# Shaping a minibinder for a plant transcription elongation factor

The target is transcription elongation factor 1 homolog from Mesangiospermae: MGKRKSTAKPPPKKRMDKLDTVFSCPFCNHGTGVECRLDMKNLIGEASCRICQESFSTTINALTEPIDIYSEWIDECERVNNYEDDG

The starting binder has 75 residues: SMRMKFMIVLLQEIPKILAQVRAKPKDDPEVRRKRRQLEAIIAEAQANLRDNAQLFQRMKSLMKEGIALIKRYRQ

Backbone model:
Amino acid sequence: MGKRKSTAKPPPKKRMDKLDTVFSCPFCNHGTGVECRLDMKNLIGEASCRICQESFSTTINALTEPIDIYSEWIDECERVNNYEDDG
Amino acid sequence: SMRMKFMIVLLQEIPKILAQVRAKPKDDPEVRRKRRQLEAIIAEAQANLRDNAQLFQRMKSLMKEGIALIKRYRQ
């Protein structure tokens, strides 16, 4: 008999050094608009704002954290902004 | 300006990193150094919130360094 195991919600337990997965949007400045997702099967990380729909994708590895994706997005935004000013 | 928007965003995120650094062992000189650097960059950015590429680069670098430090303690 296949016993159904009750799936408990994943409890957030690692308070000691947990990094956030939700961030401020660099475009609309909404304090919790950006969510980062990590796809470890495809090694793709994505940061996206649910308010203004701006998004960023990058390759990740097993050590990547959501905030790393966010940091890459901020770097990319500045690089694009500097390139535009280079004109 | 876009850089000012990014700096404002970092002023919302760097304090979160600082709180995590403050939670790490204080007898580690790197923890003490990063805490001081993050505190100083927050204060400098708040006092001089202008379109300033050098300040923005400094804010990004310190945030990344703080994240790296926090990750070392998660192991």

The binder lays helices 1 and 3 across the site. Helix 1 meets a target loop around F23, S24 and P26, while helix 3 faces target I67 and I74 and the acidic target residues E65, D68, D75 and E78. All structures and outcomes here come from computed models and comparisons of their interfaces, not from measurement.

## Round 1

Does Q20->R weaken or strengthen the binder's grip?

Prediction: Neither, the grip is essentially unchanged. Arginine keeps this helix 1 position's hydrogen bond to the target K18 backbone, adding contact with target L19 and a salt bridge to target D20. The extra contacts bring no clear gain, so the starting design stays.

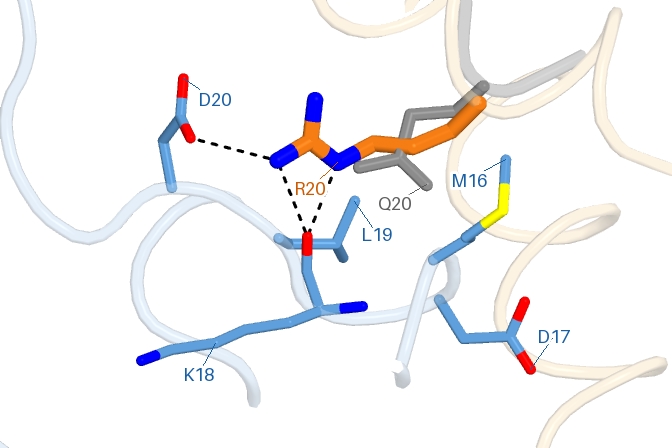
Q20->R beside target K18, L19 and D20, with the old side chain gray, the new one orange and target residues blue. Each close-up shows one of several predicted models, with close polar atoms joined by dashes; the discussion ignores those that don't recur across predictions.

## Round 2

Is the variant with Q12->S and K71->R stronger or weaker than the best design so far?

Prediction: Weaker. Binder Q12 normally hydrogen-bonds to target S24, while K71, on helix 3, touches target E65 and pairs with target D68. The variant cannot be placed reliably, and neither swap can be singled out.

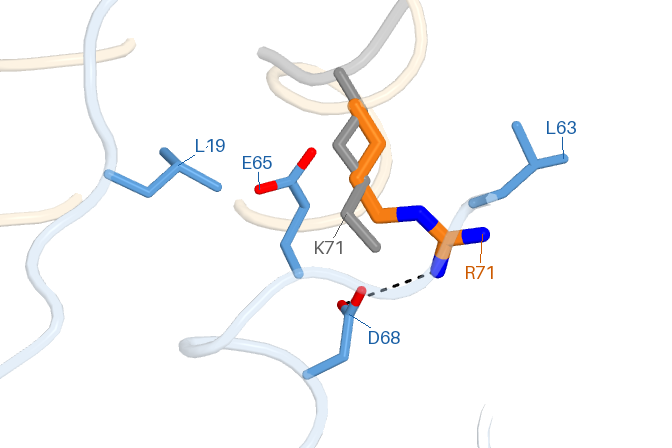
K71->R near target L19, E65 and D68.

## Round 3

Does binding survive R74->E intact?

Prediction: No, it weakens. Binder R74, at the end of helix 3, forms a salt bridge with target E65. No dependable arrangement emerges with glutamate, plausibly because attraction turns into repulsion.

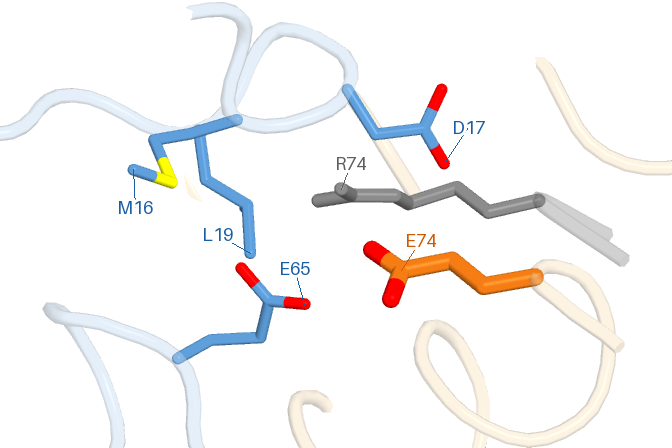
R74->E near target D17, L19 and E65.

## Round 4

Does F56->L leave binding unchanged?

Prediction: Yes, essentially. On helix 3, phenylalanine rests against target I74 and E78; the smaller leucine reaches only the latter. The lost contact seems dispensable, but the swap is not kept.

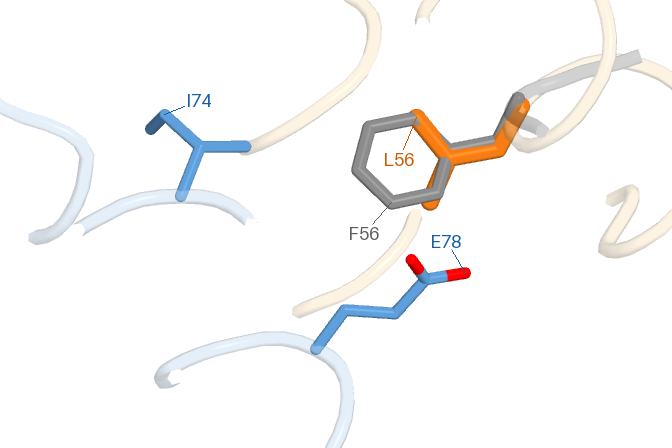
F56->L beside target I74 and E78.

## Round 5

Do E13->D and K60->E together tend to improve or spoil binding?

Prediction: They tend to spoil it. Binder E13 lies against target F23 and Y70 and hydrogen-bonds to target S24; binder K60 pairs with target D75 and E78. The new contacts are uncertain. Aspartate may be too short, and glutamate at 60 may repel the target's acids.

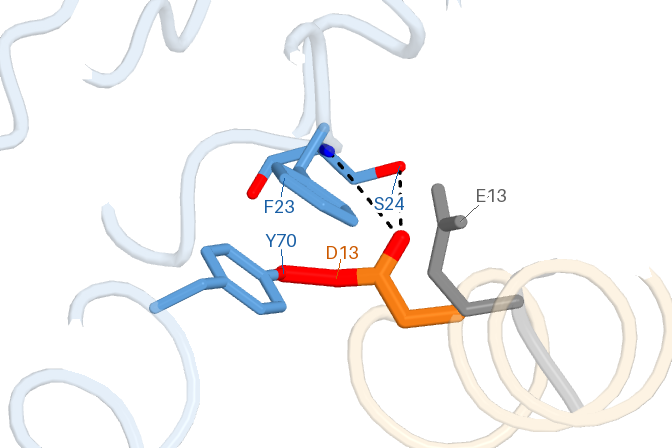
E13->D with target F23, S24 and Y70.

## Round 6

Do V9->F and K24->H loosen or tighten the grip?

Prediction: They loosen it. Binder V9 fits against target S24, P26 and Y70, whereas K24, in a binder loop, only grazes target D17. The variant has no trustworthy placement; a large ring may overcrowd position 9.

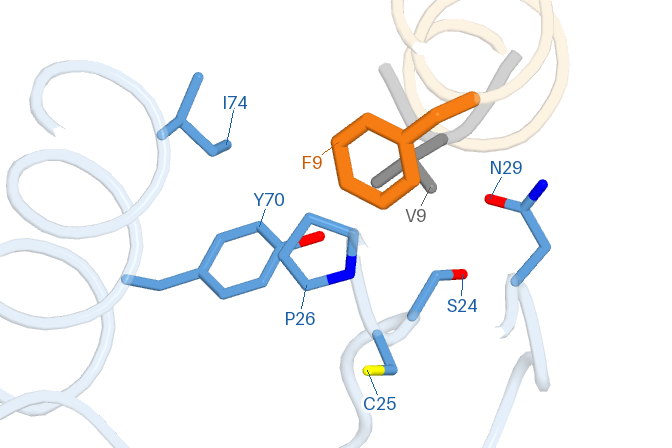
V9->F among target S24, P26 and Y70.

## Round 7

Do E13->A and K64->I make a stronger or weaker binder than the best design so far?

Prediction: Weaker. Alanine cannot make the side-chain hydrogen bonds from binder E13 to target S24, and isoleucine cannot replace the salt bridge from binder K64 to target D75. Either loss could matter, though the variant's geometry is unresolved.

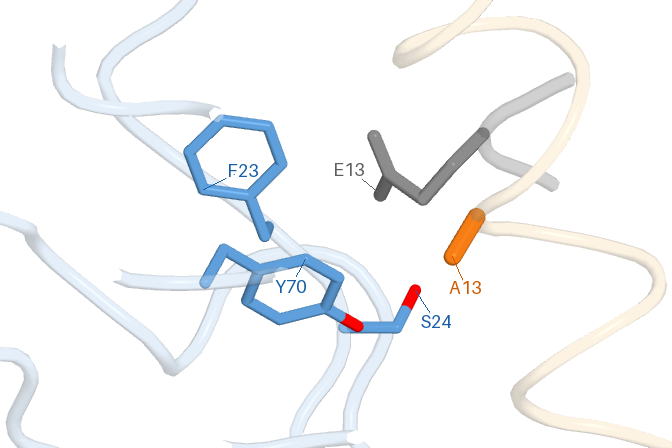
E13->A with target F23, S24 and Y70.

## Round 8

Does binding come through Q12->T and Y73->R intact?

Prediction: No, it weakens, and the binder's position becomes uncertain. Binder Y73, on helix 3, has no steady target contact to lose. The shorter threonine may miss glutamine's hydrogen bond to target S24, but the two effects cannot be separated.

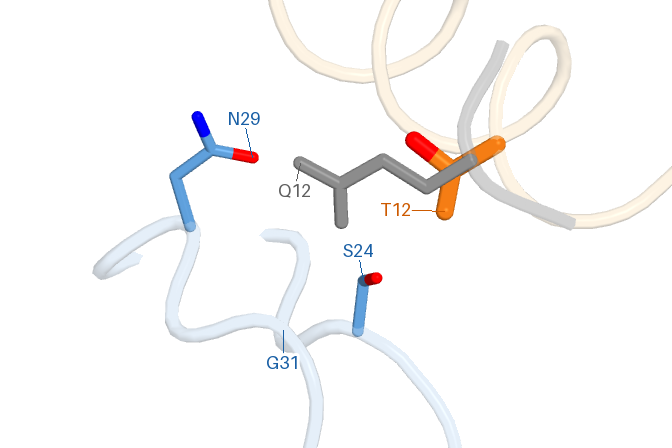
Q12->T near target S24, N29 and G31.

## Round 9

Is binding unchanged by I17->D and K71->H?

Prediction: No, it goes down, with no reliable docking. Binder I17 only brushes target I67, though a charge here could disturb the binder's own packing. Histidine, shorter than lysine and mostly neutral, probably gives up the salt bridge to target D68.

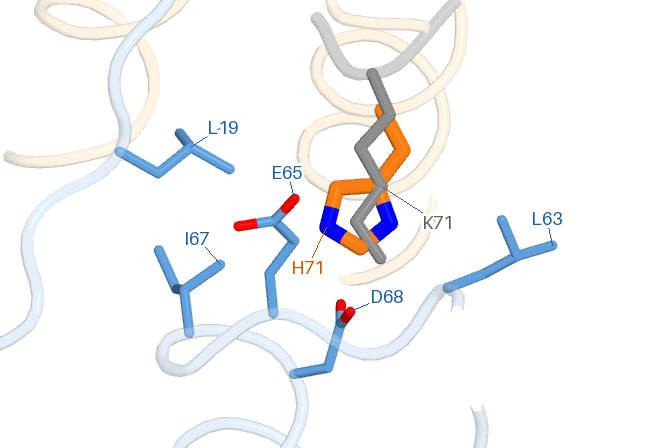
K71->H, overlaid on the earlier design's pose, near target L19, E65 and D68.

## Round 10

Do K24->H and F56->R help or harm binding?

Prediction: They seem to do neither, and are not kept. Binder H24 makes no lasting contact, and R56 trades contact with target I74 for a salt bridge to target E78. Tolerance of K24->H here points to V9->F as the likelier problem in round 6.

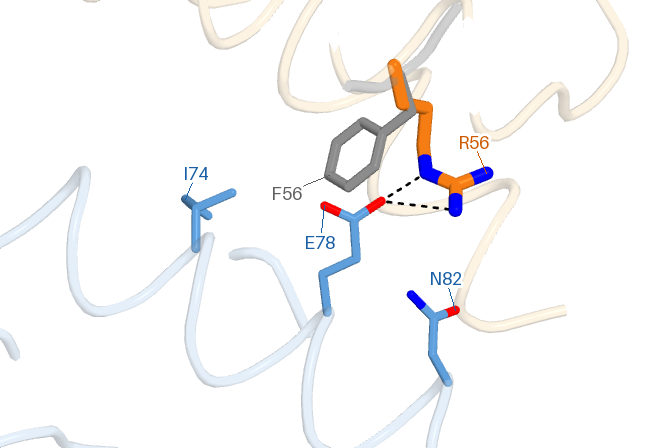
F56->R beside target I74, E78 and N82.

## Round 11

Do F6->L and Q20->H weaken or strengthen the grip?

Prediction: They strengthen it greatly, giving the best design so far. On helix 1, F6 touches target P26 and C77; leucine instead meets target I74, C77 and E78, while binder M2 gains target P26 and C77. Histidine exchanges the hydrogen bond to the target K18 backbone for packing against target L19. The helix may seat better, but neither swap earns the credit alone.

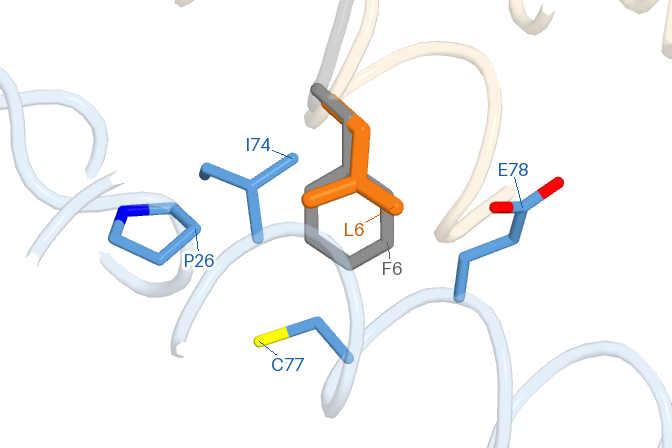
F6->L among target P26, I74, C77 and E78.

## Round 12

Is the K5->R variant stronger or weaker than the best design so far?

Prediction: Neither, it is about on par. Both residues hydrogen-bond from helix 1 to the target F27 backbone. Arginine's backbone also bonds to target N29, while binder M2 loses target P26. Lysine stays.

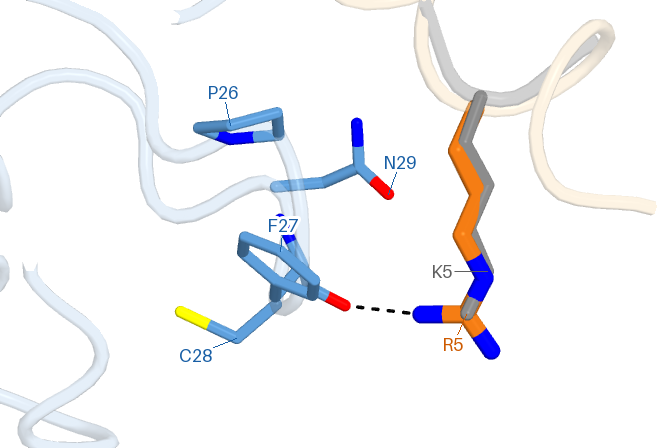
K5->R beside target P26, F27 and N29.

## Round 13

Does binding survive Q57->N intact?

Prediction: Yes, intact. Shortening this helix 3 side chain removes its hydrogen bond to target E78, which apparently contributes little. Glutamine is retained.

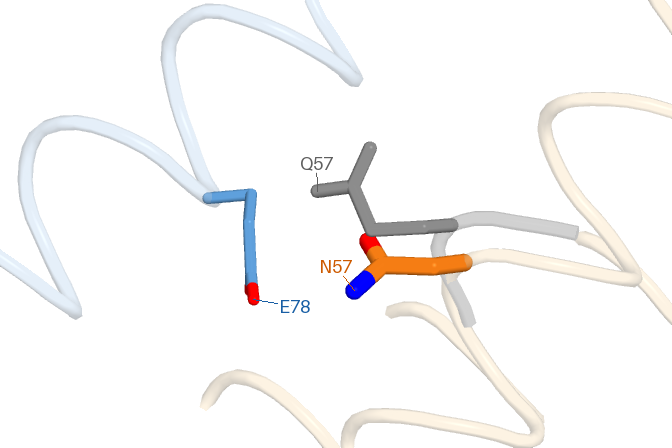
Q57->N near target E78.

## Round 14

Do H20->Q and K64->R leave binding unchanged?

Prediction: No, it goes down. Where histidine rests on target L19, glutamine merely skims the loop. Arginine, though still positive, loses lysine's salt bridge to target D75. Either change could explain the decline.

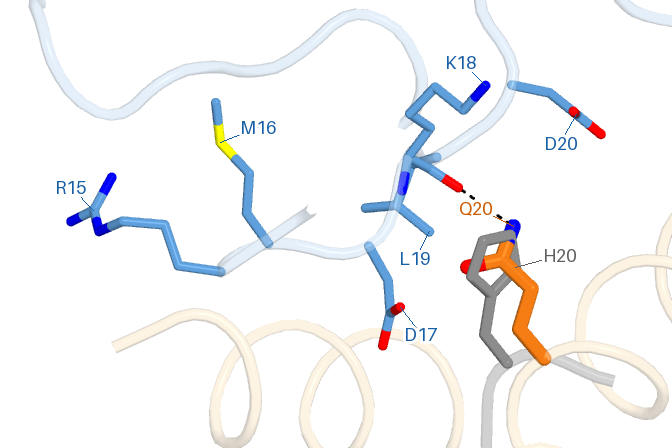
H20->Q beside target D17, K18 and L19.

## Round 15

Does V9->A tend to improve or spoil binding?

Prediction: It tends to improve it, and is carried forward. Valine's packing against target S24 and P26 gives way to a hydrogen bond from alanine's backbone to target S24. Binder K5 gains contacts with target F27 and N29, and binder I8 with target N29, although binder Q12 loses its bond to target S24. A small side chain probably lets the helix approach the loop, consistent with round 6.

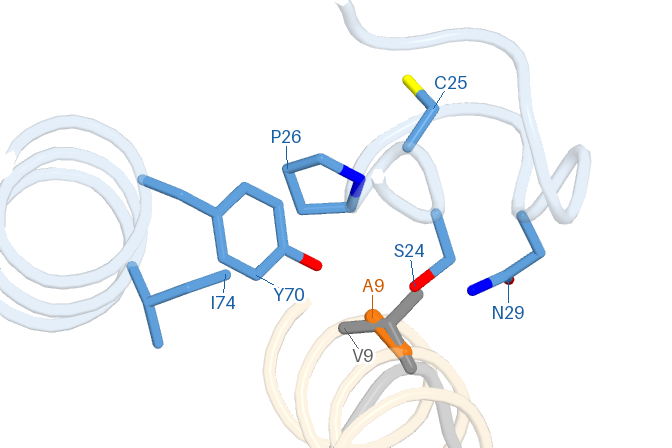
V9->A among target S24, P26, N29 and Y70.

## Round 16

Do K60->L and M63->W loosen or tighten the grip?

Prediction: They tighten it, and both are kept. Leucine gives up lysine's salt bridge to target D75 and most contact with target I74. Where binder M63 hardly reaches target S71, tryptophan covers target I67, Y70 and S71. Binder K16 also gains a bond to the target V22 backbone, while binder F56 loses target I74. The broad ring may outweigh the losses, but is never tested alone.

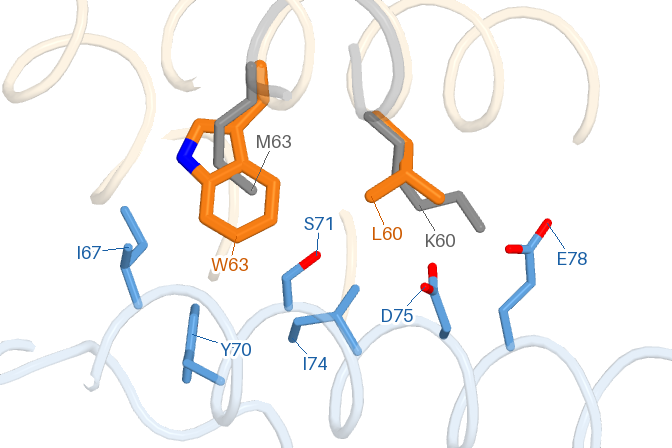
K60->L and M63->W facing target I67, Y70, S71, I74 and D75.

## Round 17

Is the variant with R3->K and K64->D stronger or weaker than the best design so far?

Prediction: Far weaker. On helix 1, lysine loses arginine's hydrogen bond to target N82 and salt bridge to target D85. Aspartate puts a negative charge beside target D75, the former partner of binder K64. Binder Q12 and K16 also lose polar contacts with the target loop. Both swaps plausibly contribute.

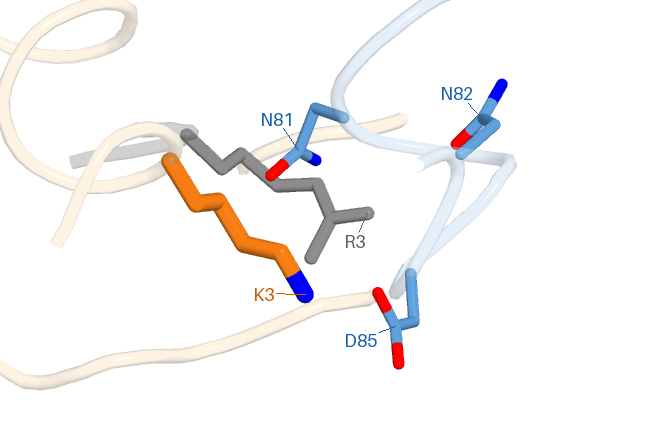
R3->K near target N81, N82 and D85.

## The best design overall

The round 16 design carries F6->L, V9->A, Q20->H, K60->L and M63->W, and is predicted to bind far better than the start: SMRMKLMIALLQEIPKILAHVRAKPKDDPEVRRKRRQLEAIIAEAQANLRDNAQLFQRMLSLWKEGIALIKRYRQ

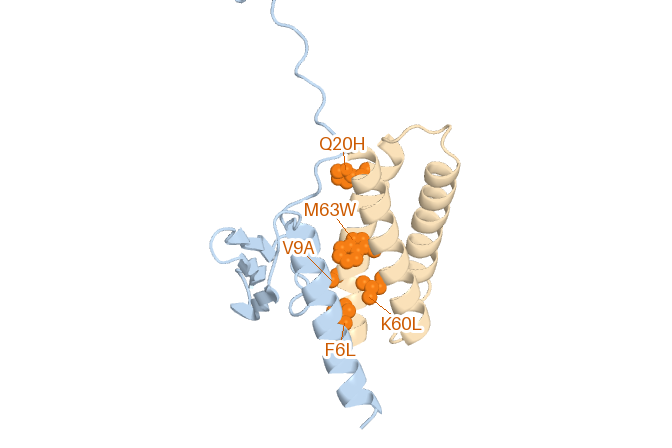
The final complex, with the target pale blue, the binder pale orange and side chains that differ from the start as orange spheres.

## What this target wants

Along binder helix 1, the predictions favor a close fit: small alanine at 9 beside target S24, and M2 and L6 around target C77. Polar side chains flank this fit, with binder E13 bonding to target S24, binder Q12 to the target N29 backbone, and binder R3 to target N82 and D85. Binder H20 rests against target M16 and L19.

Along helix 3, they favor a broad aromatic at 63, tested together with leucine at 60, and positive charges at 64, 71 and 74, facing target D75, D68 and E65 respectively. Binder positions 5, 56 and 57 tolerate the swaps tried.

The predictions argue against acids facing the target's acidic stretch, bulk at 9, and shorter side chains at 12 and 13. They also suggest caution in exchanging lysine and arginine at 3, 64 or 71. Most of these warnings rest on paired swaps; R74->E is the one loss traced to a single change.